The target is a bacterial toxin.

Target sequence: MSRADFTVVLSELAALDLADILQYTLEQWGERQMNLYAAKLNRGVRQLAANPQLGKPREDWFPGCRCFPVEHHLALYAVVEHEVRIARFFHERVDVPRHLP

Starting nanobody, numbered sequentially along the chain: DVQLVESGGGLVQPGGSLRLSCAASGRPLRFFAVGWFRQAPGKAREFVVAIDGNGKTHDAVSLEGRFTISRDNAKNTVYLQINSLRPEDTAVYYCASLVLWFVDSVSSERQYNYWGQGTLVTVSS

Backbone model:
Amino acid sequence: MSRADFTVVLSELAALDLADILQYTLEQWGERQMNLYAAKLNRGVRQLAANPQLGKPREDWFPGCRCFPVEHHLALYAVVEHEVRIARFFHERVDVPRHLP
Amino acid sequence: DVQLVESGGGLVQPGGSLRLSCAASGRPLRFFAVGWFRQAPGKAREFVVAIDGNGKTHDAVSLEGRFTISRDNAKNTVYLQINSLRPEDTAVYYCASLVLWFVDSVSSERQYNYWGQGTLVTVSS
Repeated sequence: MSRADFTVVLSELAALDLADILQYTLEQWGERQMNLYAAKLNRGVRQLAANPQLGKPREDWFPGCRCFPVEHHLALYAVVEHEVRIARFFHERVDVPRHLP
Repeated sequence: DVQLVESGGGLVQPGGSLRLSCAASGRPLRFFAVGWFRQAPGKAREFVVAIDGNGKTHDAVSLEGRFTISRDNAKNTVYLQINSLRPEDTAVYYCASLVLWFVDSVSSERQYNYWGQGTLVTVSS
């Protein structure tokens, strides 16, 4: 029996970020490309569930923050207990400190 | 934000059928997996069935295929068809949604970001 993956939990803002990303992709490139991109994002999140230490520490952004590139986006997350808590998804070109609370 | 509203609950006799609806507003459900959960009086809320973003369905094994989920993205609505109703199916039924879906996570209520208020199904003779 393999060691259980970490549970991935999305903040409400992260869930809205993902919905916005998928809507934008649908509008720009259509349903097929949106589905392909969603699958890629999903695989990236699975990587974090399996190995939460993949992301680079960014304590300067918020306590416990790690960031992990998934396709053209960054997942900002923290590891708490046995959970990967994703706070946000930002586009890779975003100046992150300008968009944090 | 996403709002979910269940409907279609009511009183039915054993052996009967019901169709529950989960209507969404705020965002298109096409970006979400949608699950149905239920809570009988005095019991924990339990997973019933889900349909993921790829259209694949996931059932709780104990329900013996009596529950069928479908989605209509044009109406932004998900349906739960319940057949061969039994008294133990009496519960408040909730629909819930989550944006990013892992096949292994659609049965865990902790993964769902948005929840409806529930609709009561009562099965009695």

All structures and binding outcomes described here were computed, and none was measured in an experiment.

## Trial 1: R110P

In the binder's CDR3, R110P replaced an arginine that lay against target V9 and formed a salt bridge with E83, close to the like-charged R85. Predicted affinity decreased, and the starting design remained the running best. Proline made no lasting contact, so the salt bridge and packing were probably worth more than any relief from repulsion.

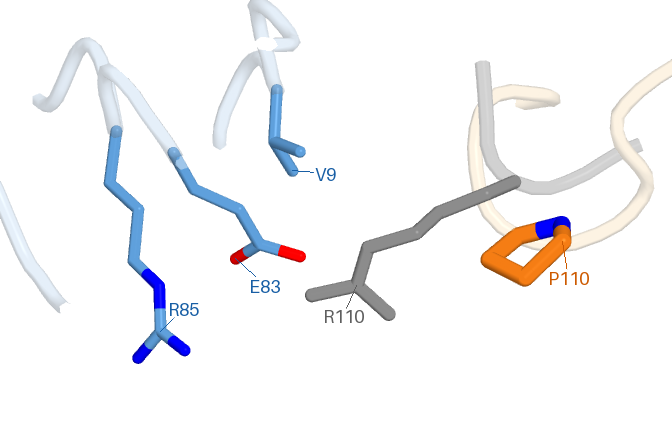
R110P with target V9, E83 and R85, showing the old side chain in gray, the new one in orange and the target residues in blue. The close-ups each come from a single predicted structure, whose polar contacts are dashed; the discussion ignores those that don't recur across predictions.

## Trial 2: S105Q

S105Q lengthened a CDR3 serine that had no persistent contact with the target. Computed binding was essentially unchanged, and the serine was kept. Glutamine only grazed T7 and V8 on a target strand, apparently too lightly to matter.

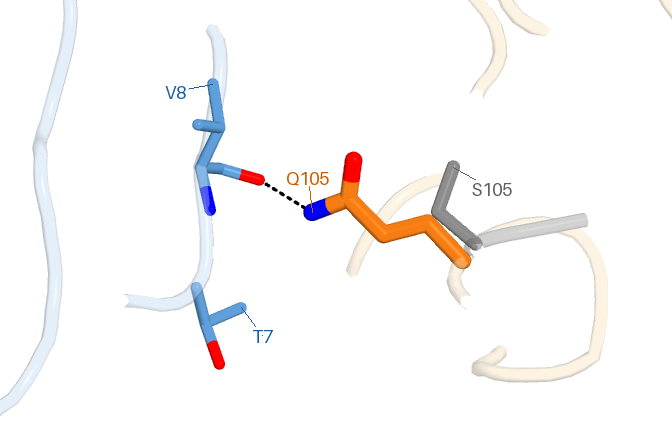
S105Q with target T7 and V8.

## Trial 3: V99L

Binder V99, in CDR3, rested against the target's helical A15 and L18. With V99L, predicted binding was weaker, so valine stayed. Leucine reached the same residues, and the contacts alone do not explain the loss. The compact, beta-branched valine may simply fit this spot better.

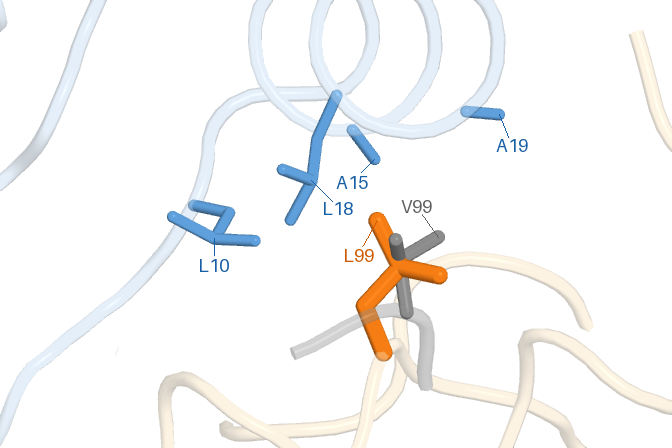
V99L with target L10, A15, L18 and A19.

## Trial 4: Y114R

Y114R exchanged a CDR3 tyrosine that only brushed target E12, A15 and L16. Predicted affinity increased, and this became the running best. Arginine formed a salt bridge with E12, the likely source of the gain, since it gave an exposed acid a complementary partner. In CDR1, R27 also gained a hydrogen bond to the target's A19 backbone, and R30 settled against target E31 and M34.

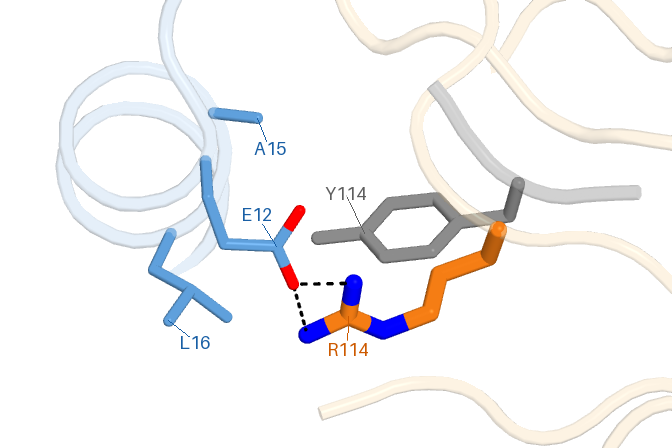
Y114R with target E12, A15 and L16.

## Trial 5: L100I

L100I moved the branch point of a CDR3 leucine that sat against the hydrophobic target residues L10, L18 and V45. The replacement was expected to reduce affinity and was dropped. Isoleucine kept L10 and L18 but missed V45, while binder R27 lost its hydrogen bond to target A19. Because the two side chains are isomers, shape probably matters here as well as hydrophobicity.

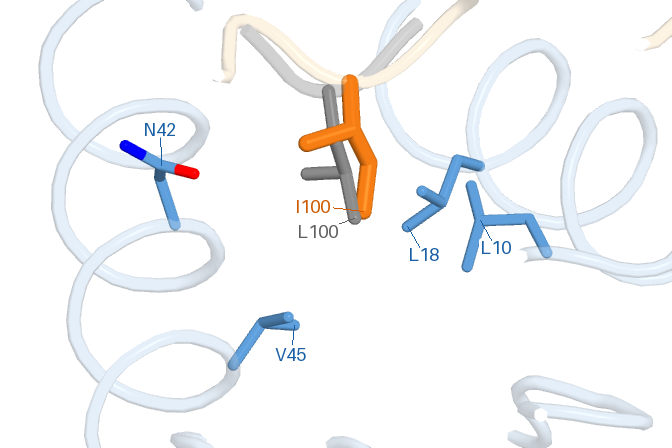
L100I with target L10, L18, N42 and V45.

## Trial 6: L100F

L100F put an aromatic ring in place of the same leucine, the binder's contact with target L10, L18 and V45. Computed binding went down, and leucine was retained. The ring found no stable contact, although binder F102 picked up target L10. Phenylalanine was presumably too bulky or too flat to occupy the leucine's site.

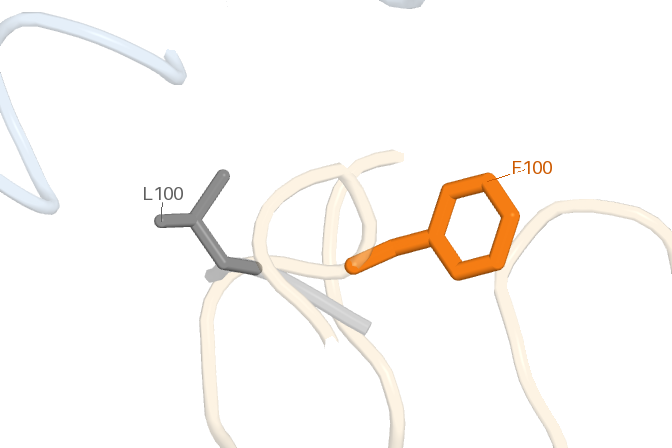
L100F, with the old binder laid onto the new pose and no target residue near enough to draw.

## Trial 7: W101Q

CDR3 residue W101 made only glancing contact with target A38 and N42. W101Q was predicted to be damaging and was not adopted. Glutamine actually lay more closely against both residues and made a backbone hydrogen bond to N42, so the local contacts do not account for the result. Binder R27 lost its hold on target A19, and R30 its packing against E31, hinting that tryptophan helped set the overall pose.

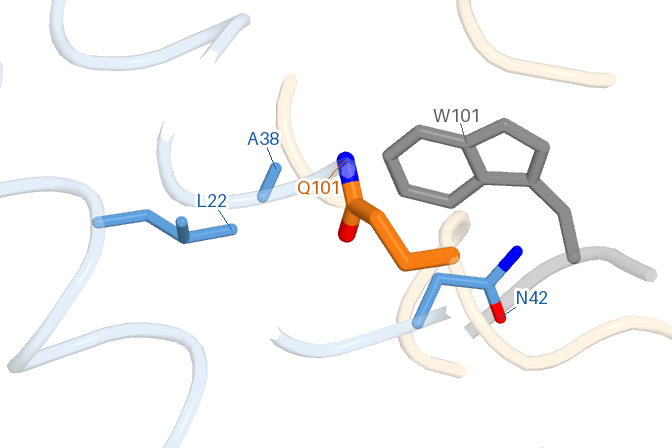
W101Q with target L22, A38 and N42.

## Trial 8: R114P

R114P replaced the CDR3 arginine that paired with target E12. Predicted affinity decreased sharply, and arginine stayed. Proline made no lasting contact, and the binder's CDR1 lost interactions with target A19, L26 and M34. Beyond removing the salt bridge, proline's constrained backbone may have distorted the end of CDR3.

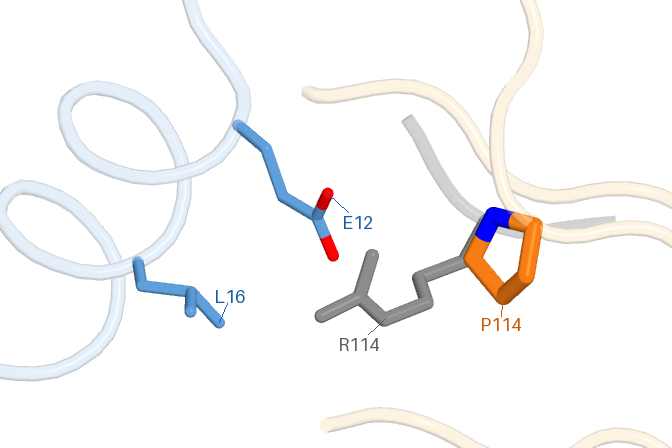
R114P with target E12 and L16.

## Trial 9: L98E

L98E introduced an acid near the start of CDR3, where the leucine had no consistent target contact. Predicted binding was far weaker, leaving the running best as it was. The binder could no longer be placed reliably on the target. One possibility is that leucine supports the loop from within, in surroundings that accommodate a charge poorly.

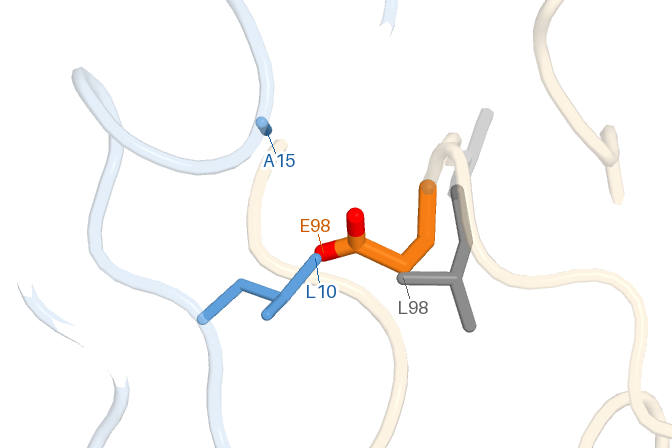
L98E with target L10 and A15.

## Trial 10: F31W

In CDR1, F31 nestled among the target's helical L22, Q23, L26 and M34. Enlarging it with F31W lowered predicted affinity, and the replacement was set aside. Tryptophan touched the same residues, but binder R30 lost target M34 and binder L100 lost target V45. The larger ring may have nudged the binder out of its preferred seat.

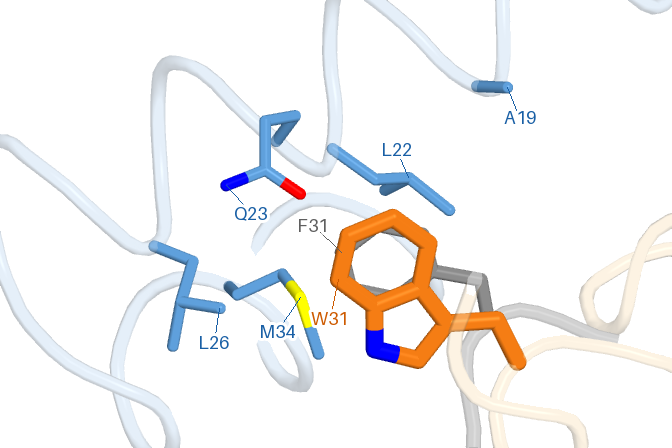
F31W with target A19, L22, Q23, L26 and M34.

## Trial 11: P28W

P28W replaced a CDR1 proline that skimmed target Q23 and L26. Computed binding went down, so proline was kept. Tryptophan spread over target A19, D20 and Q23, while binder R27 lost A19 and binder L100 lost target L10. The new packing seems to have displaced existing contacts, and the loop may also have missed proline's rigidity.

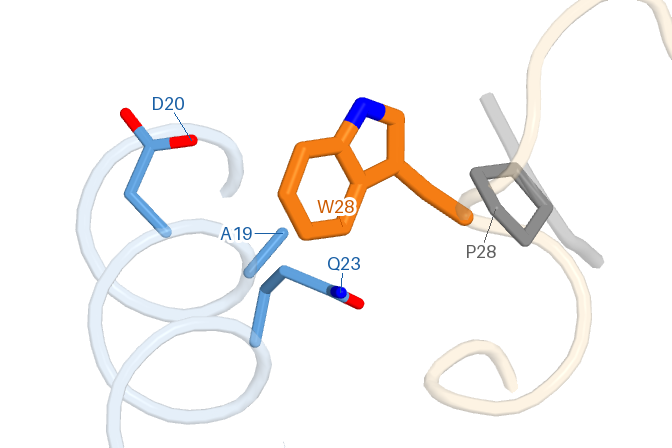
P28W with target A19, D20 and Q23, the old binder laid onto the new pose.

## Trial 12: F32L

F32L trimmed a CDR1 phenylalanine that had no regular contact with the target. This was predicted to be severely damaging and was discarded. No dependable binding pose emerged, which suggests that the ring has a structural role, perhaps bracing the binding loops.

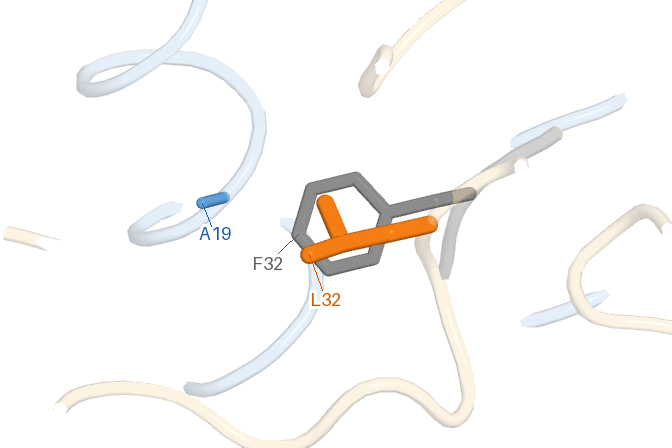
F32L with target A19.

## Trial 13: F31K

F31K placed lysine at the CDR1 position that contacted target L22, Q23, L26 and M34. Computed binding fell steeply, and phenylalanine remained. The predicted complex had no well-defined arrangement. A charged amine would probably be costly to bury against this largely hydrophobic patch.

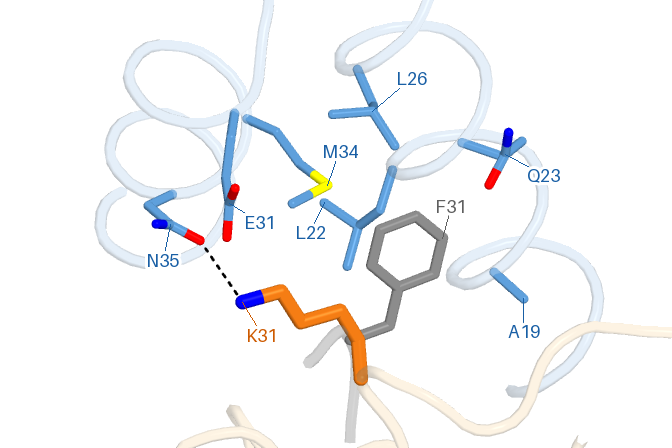
F31K with target A19, L22, Q23, L26, E31, M34 and N35.

## Trial 14: F32H

F32H tried a smaller, polar ring in place of CDR1's F32, which made no sustained target contact. Predicted binding was much weaker, and the running best stood. Histidine did not engage the target either; binder W101 gained packing against target N42, and binder L100 lost V45. Taken with F32L, this suggests that the position needs both the size and the hydrophobicity of phenylalanine.

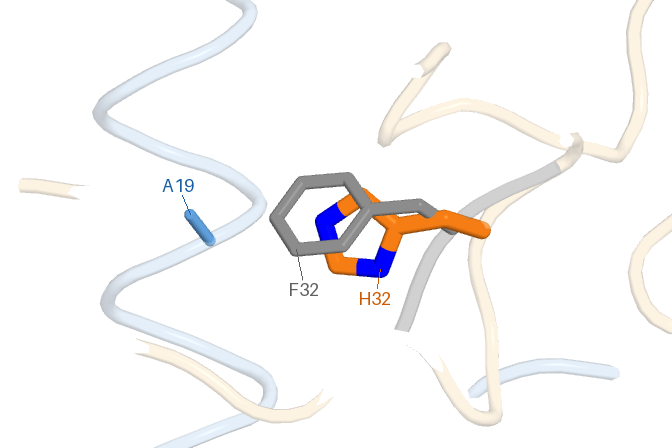
F32H with target A19.

## Trial 15: L100V

L100V shortened the CDR3 leucine lying against target L10, L18 and V45. Predicted affinity decreased, and the replacement was not kept. Valine held none of these contacts, probably for lack of reach. As with L100F, binder F102 took up target L10 and binder R27 let go of A19.

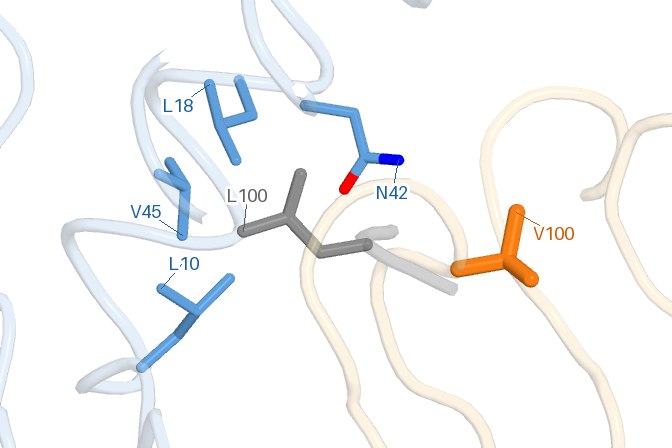
L100V with target L10, L18, N42 and V45.

## Trial 16: Q111V

Q111V replaced a CDR3 glutamine that hydrogen-bonded to the backbone of target V8. It was expected to enhance affinity and joined Y114R in the running best. Valine only brushed target T7 and V8, while binder F102 gained a backbone hydrogen bond to target N42 and lost contact with V45. These contacts offer no clear explanation, though valine may favor a loop conformation suited to binding.

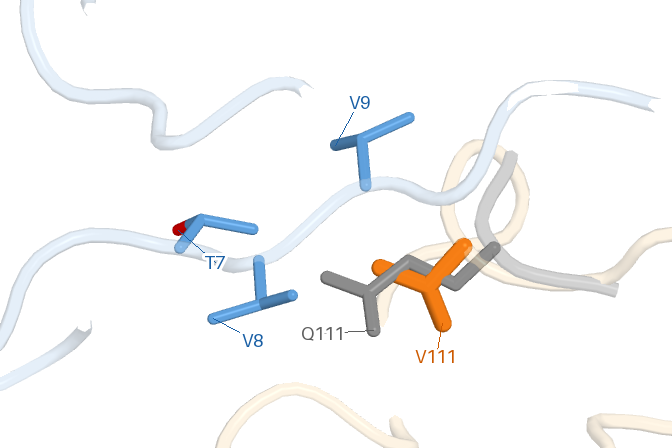
Q111V with target T7, V8 and V9.

## Trial 17: G53R

In CDR2, G53R added a long side chain where glycine had no stable target contact. Computed binding went up, and the replacement was carried forward with Y114R and Q111V. Arginine hydrogen-bonded to N35 on a target helix, plausibly extending the interface. CDR3 also shifted: F102 packed against target V8 and V45 but lost its hydrogen bond to N42, V99 lost target A15, and W101 lost target A38. The new bond may therefore be only part of the reason.

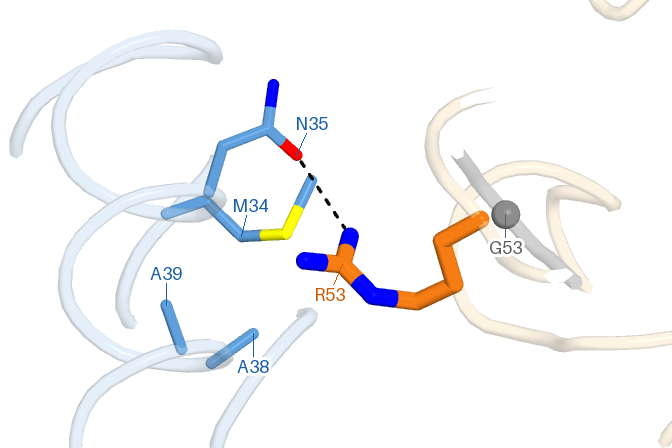
G53R with target M34, N35, A38 and A39.

## Trial 18: F31L

F31L substituted an aliphatic side chain for the CDR1 ring among target L22, Q23, L26 and M34. It was predicted to be tolerated, with no real gain, so phenylalanine stayed. Leucine preserved all these contacts, suggesting that the patch needs a moderately sized hydrophobe, aromatic or not. Other CDR1 residues gained contacts with target A19, Q23 and L26, perhaps offsetting binder R30's loss of M34 and binder R53's loss of N35.

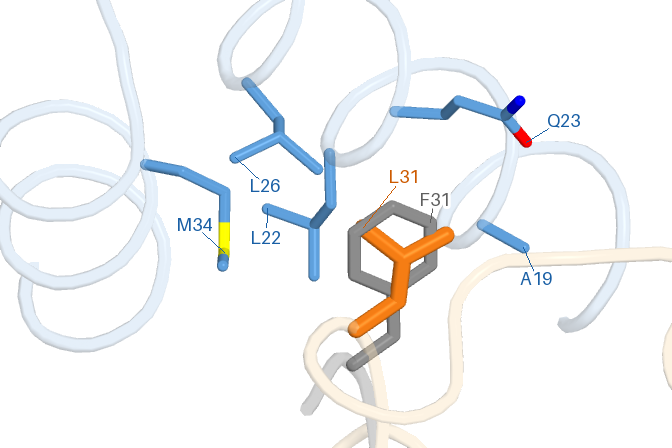
F31L with target A19, L22, Q23, L26 and M34.

## Trial 19: L100N

L100N put a polar side chain of similar size in place of the CDR3 leucine, which now touched target L10, L18, N42 and V45. Predicted binding was weaker, and leucine was retained. Asparagine lay against target A38 and hydrogen-bonded to its backbone and to N42. Those bonds apparently could not make up for leaving the hydrophobic patch.

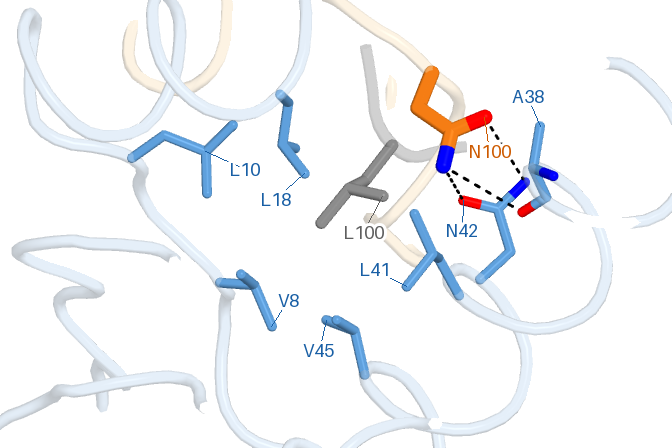
L100N with target V8, L10, L18, A38, L41, N42 and V45.

## What the predictions favor

The best design overall carried G53R, Q111V and Y114R, and its predicted binding was far stronger than that of the starting nanobody, with a confidently modelled interface.

Final sequence: DVQLVESGGGLVQPGGSLRLSCAASGRPLRFFAVGWFRQAPGKAREFVVAIDRNGKTHDAVSLEGRFTISRDNAKNTVYLQINSLRPEDTAVYYCASLVLWFVDSVSSERVYNRWGQGTLVTVSS

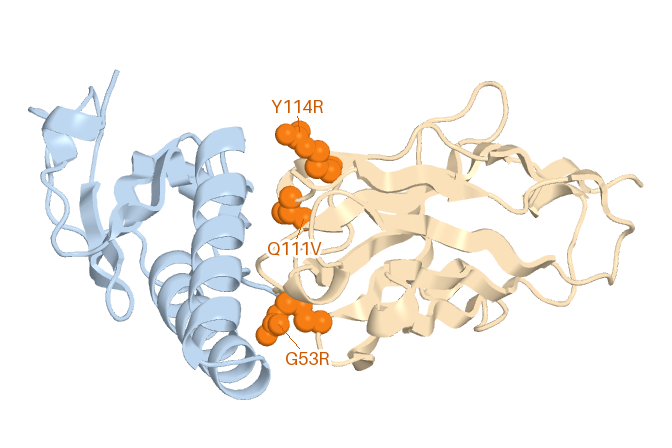
The final complex, with the target in pale blue, the binder in pale orange and the side chains that differ from the start as orange spheres.

The predictions favor closely fitted hydrophobic side chains at two sites. Binder position 31 meets target L22, Q23, L26 and M34, and suits phenylalanine or leucine. Position 100 meets target L10, L18, N42 and V45, and preferred leucine to every alternative tried. Beside it, the binder's V99 covers target L18, and F102, never varied, covers target V8, N42, V45 and R46.

Around these sites, the predictions favor binder arginines: R114 for target E12, R110 for target E83 and R53 for target N35. The untested salt bridges from binder R27 to target D20 and from binder D104 to target R46 follow the same charge matching. At binder position 111, valine is preferred to glutamine despite touching little.

The predictions argue against extra bulk at binder positions 28, 31, 99 and 100, lysine at 31, asparagine at 100, and proline in place of R110 or R114. They also favor keeping the binder's F32, L98 and W101, whose replacement reduced predicted affinity even though their side chains made little or no contact with the target.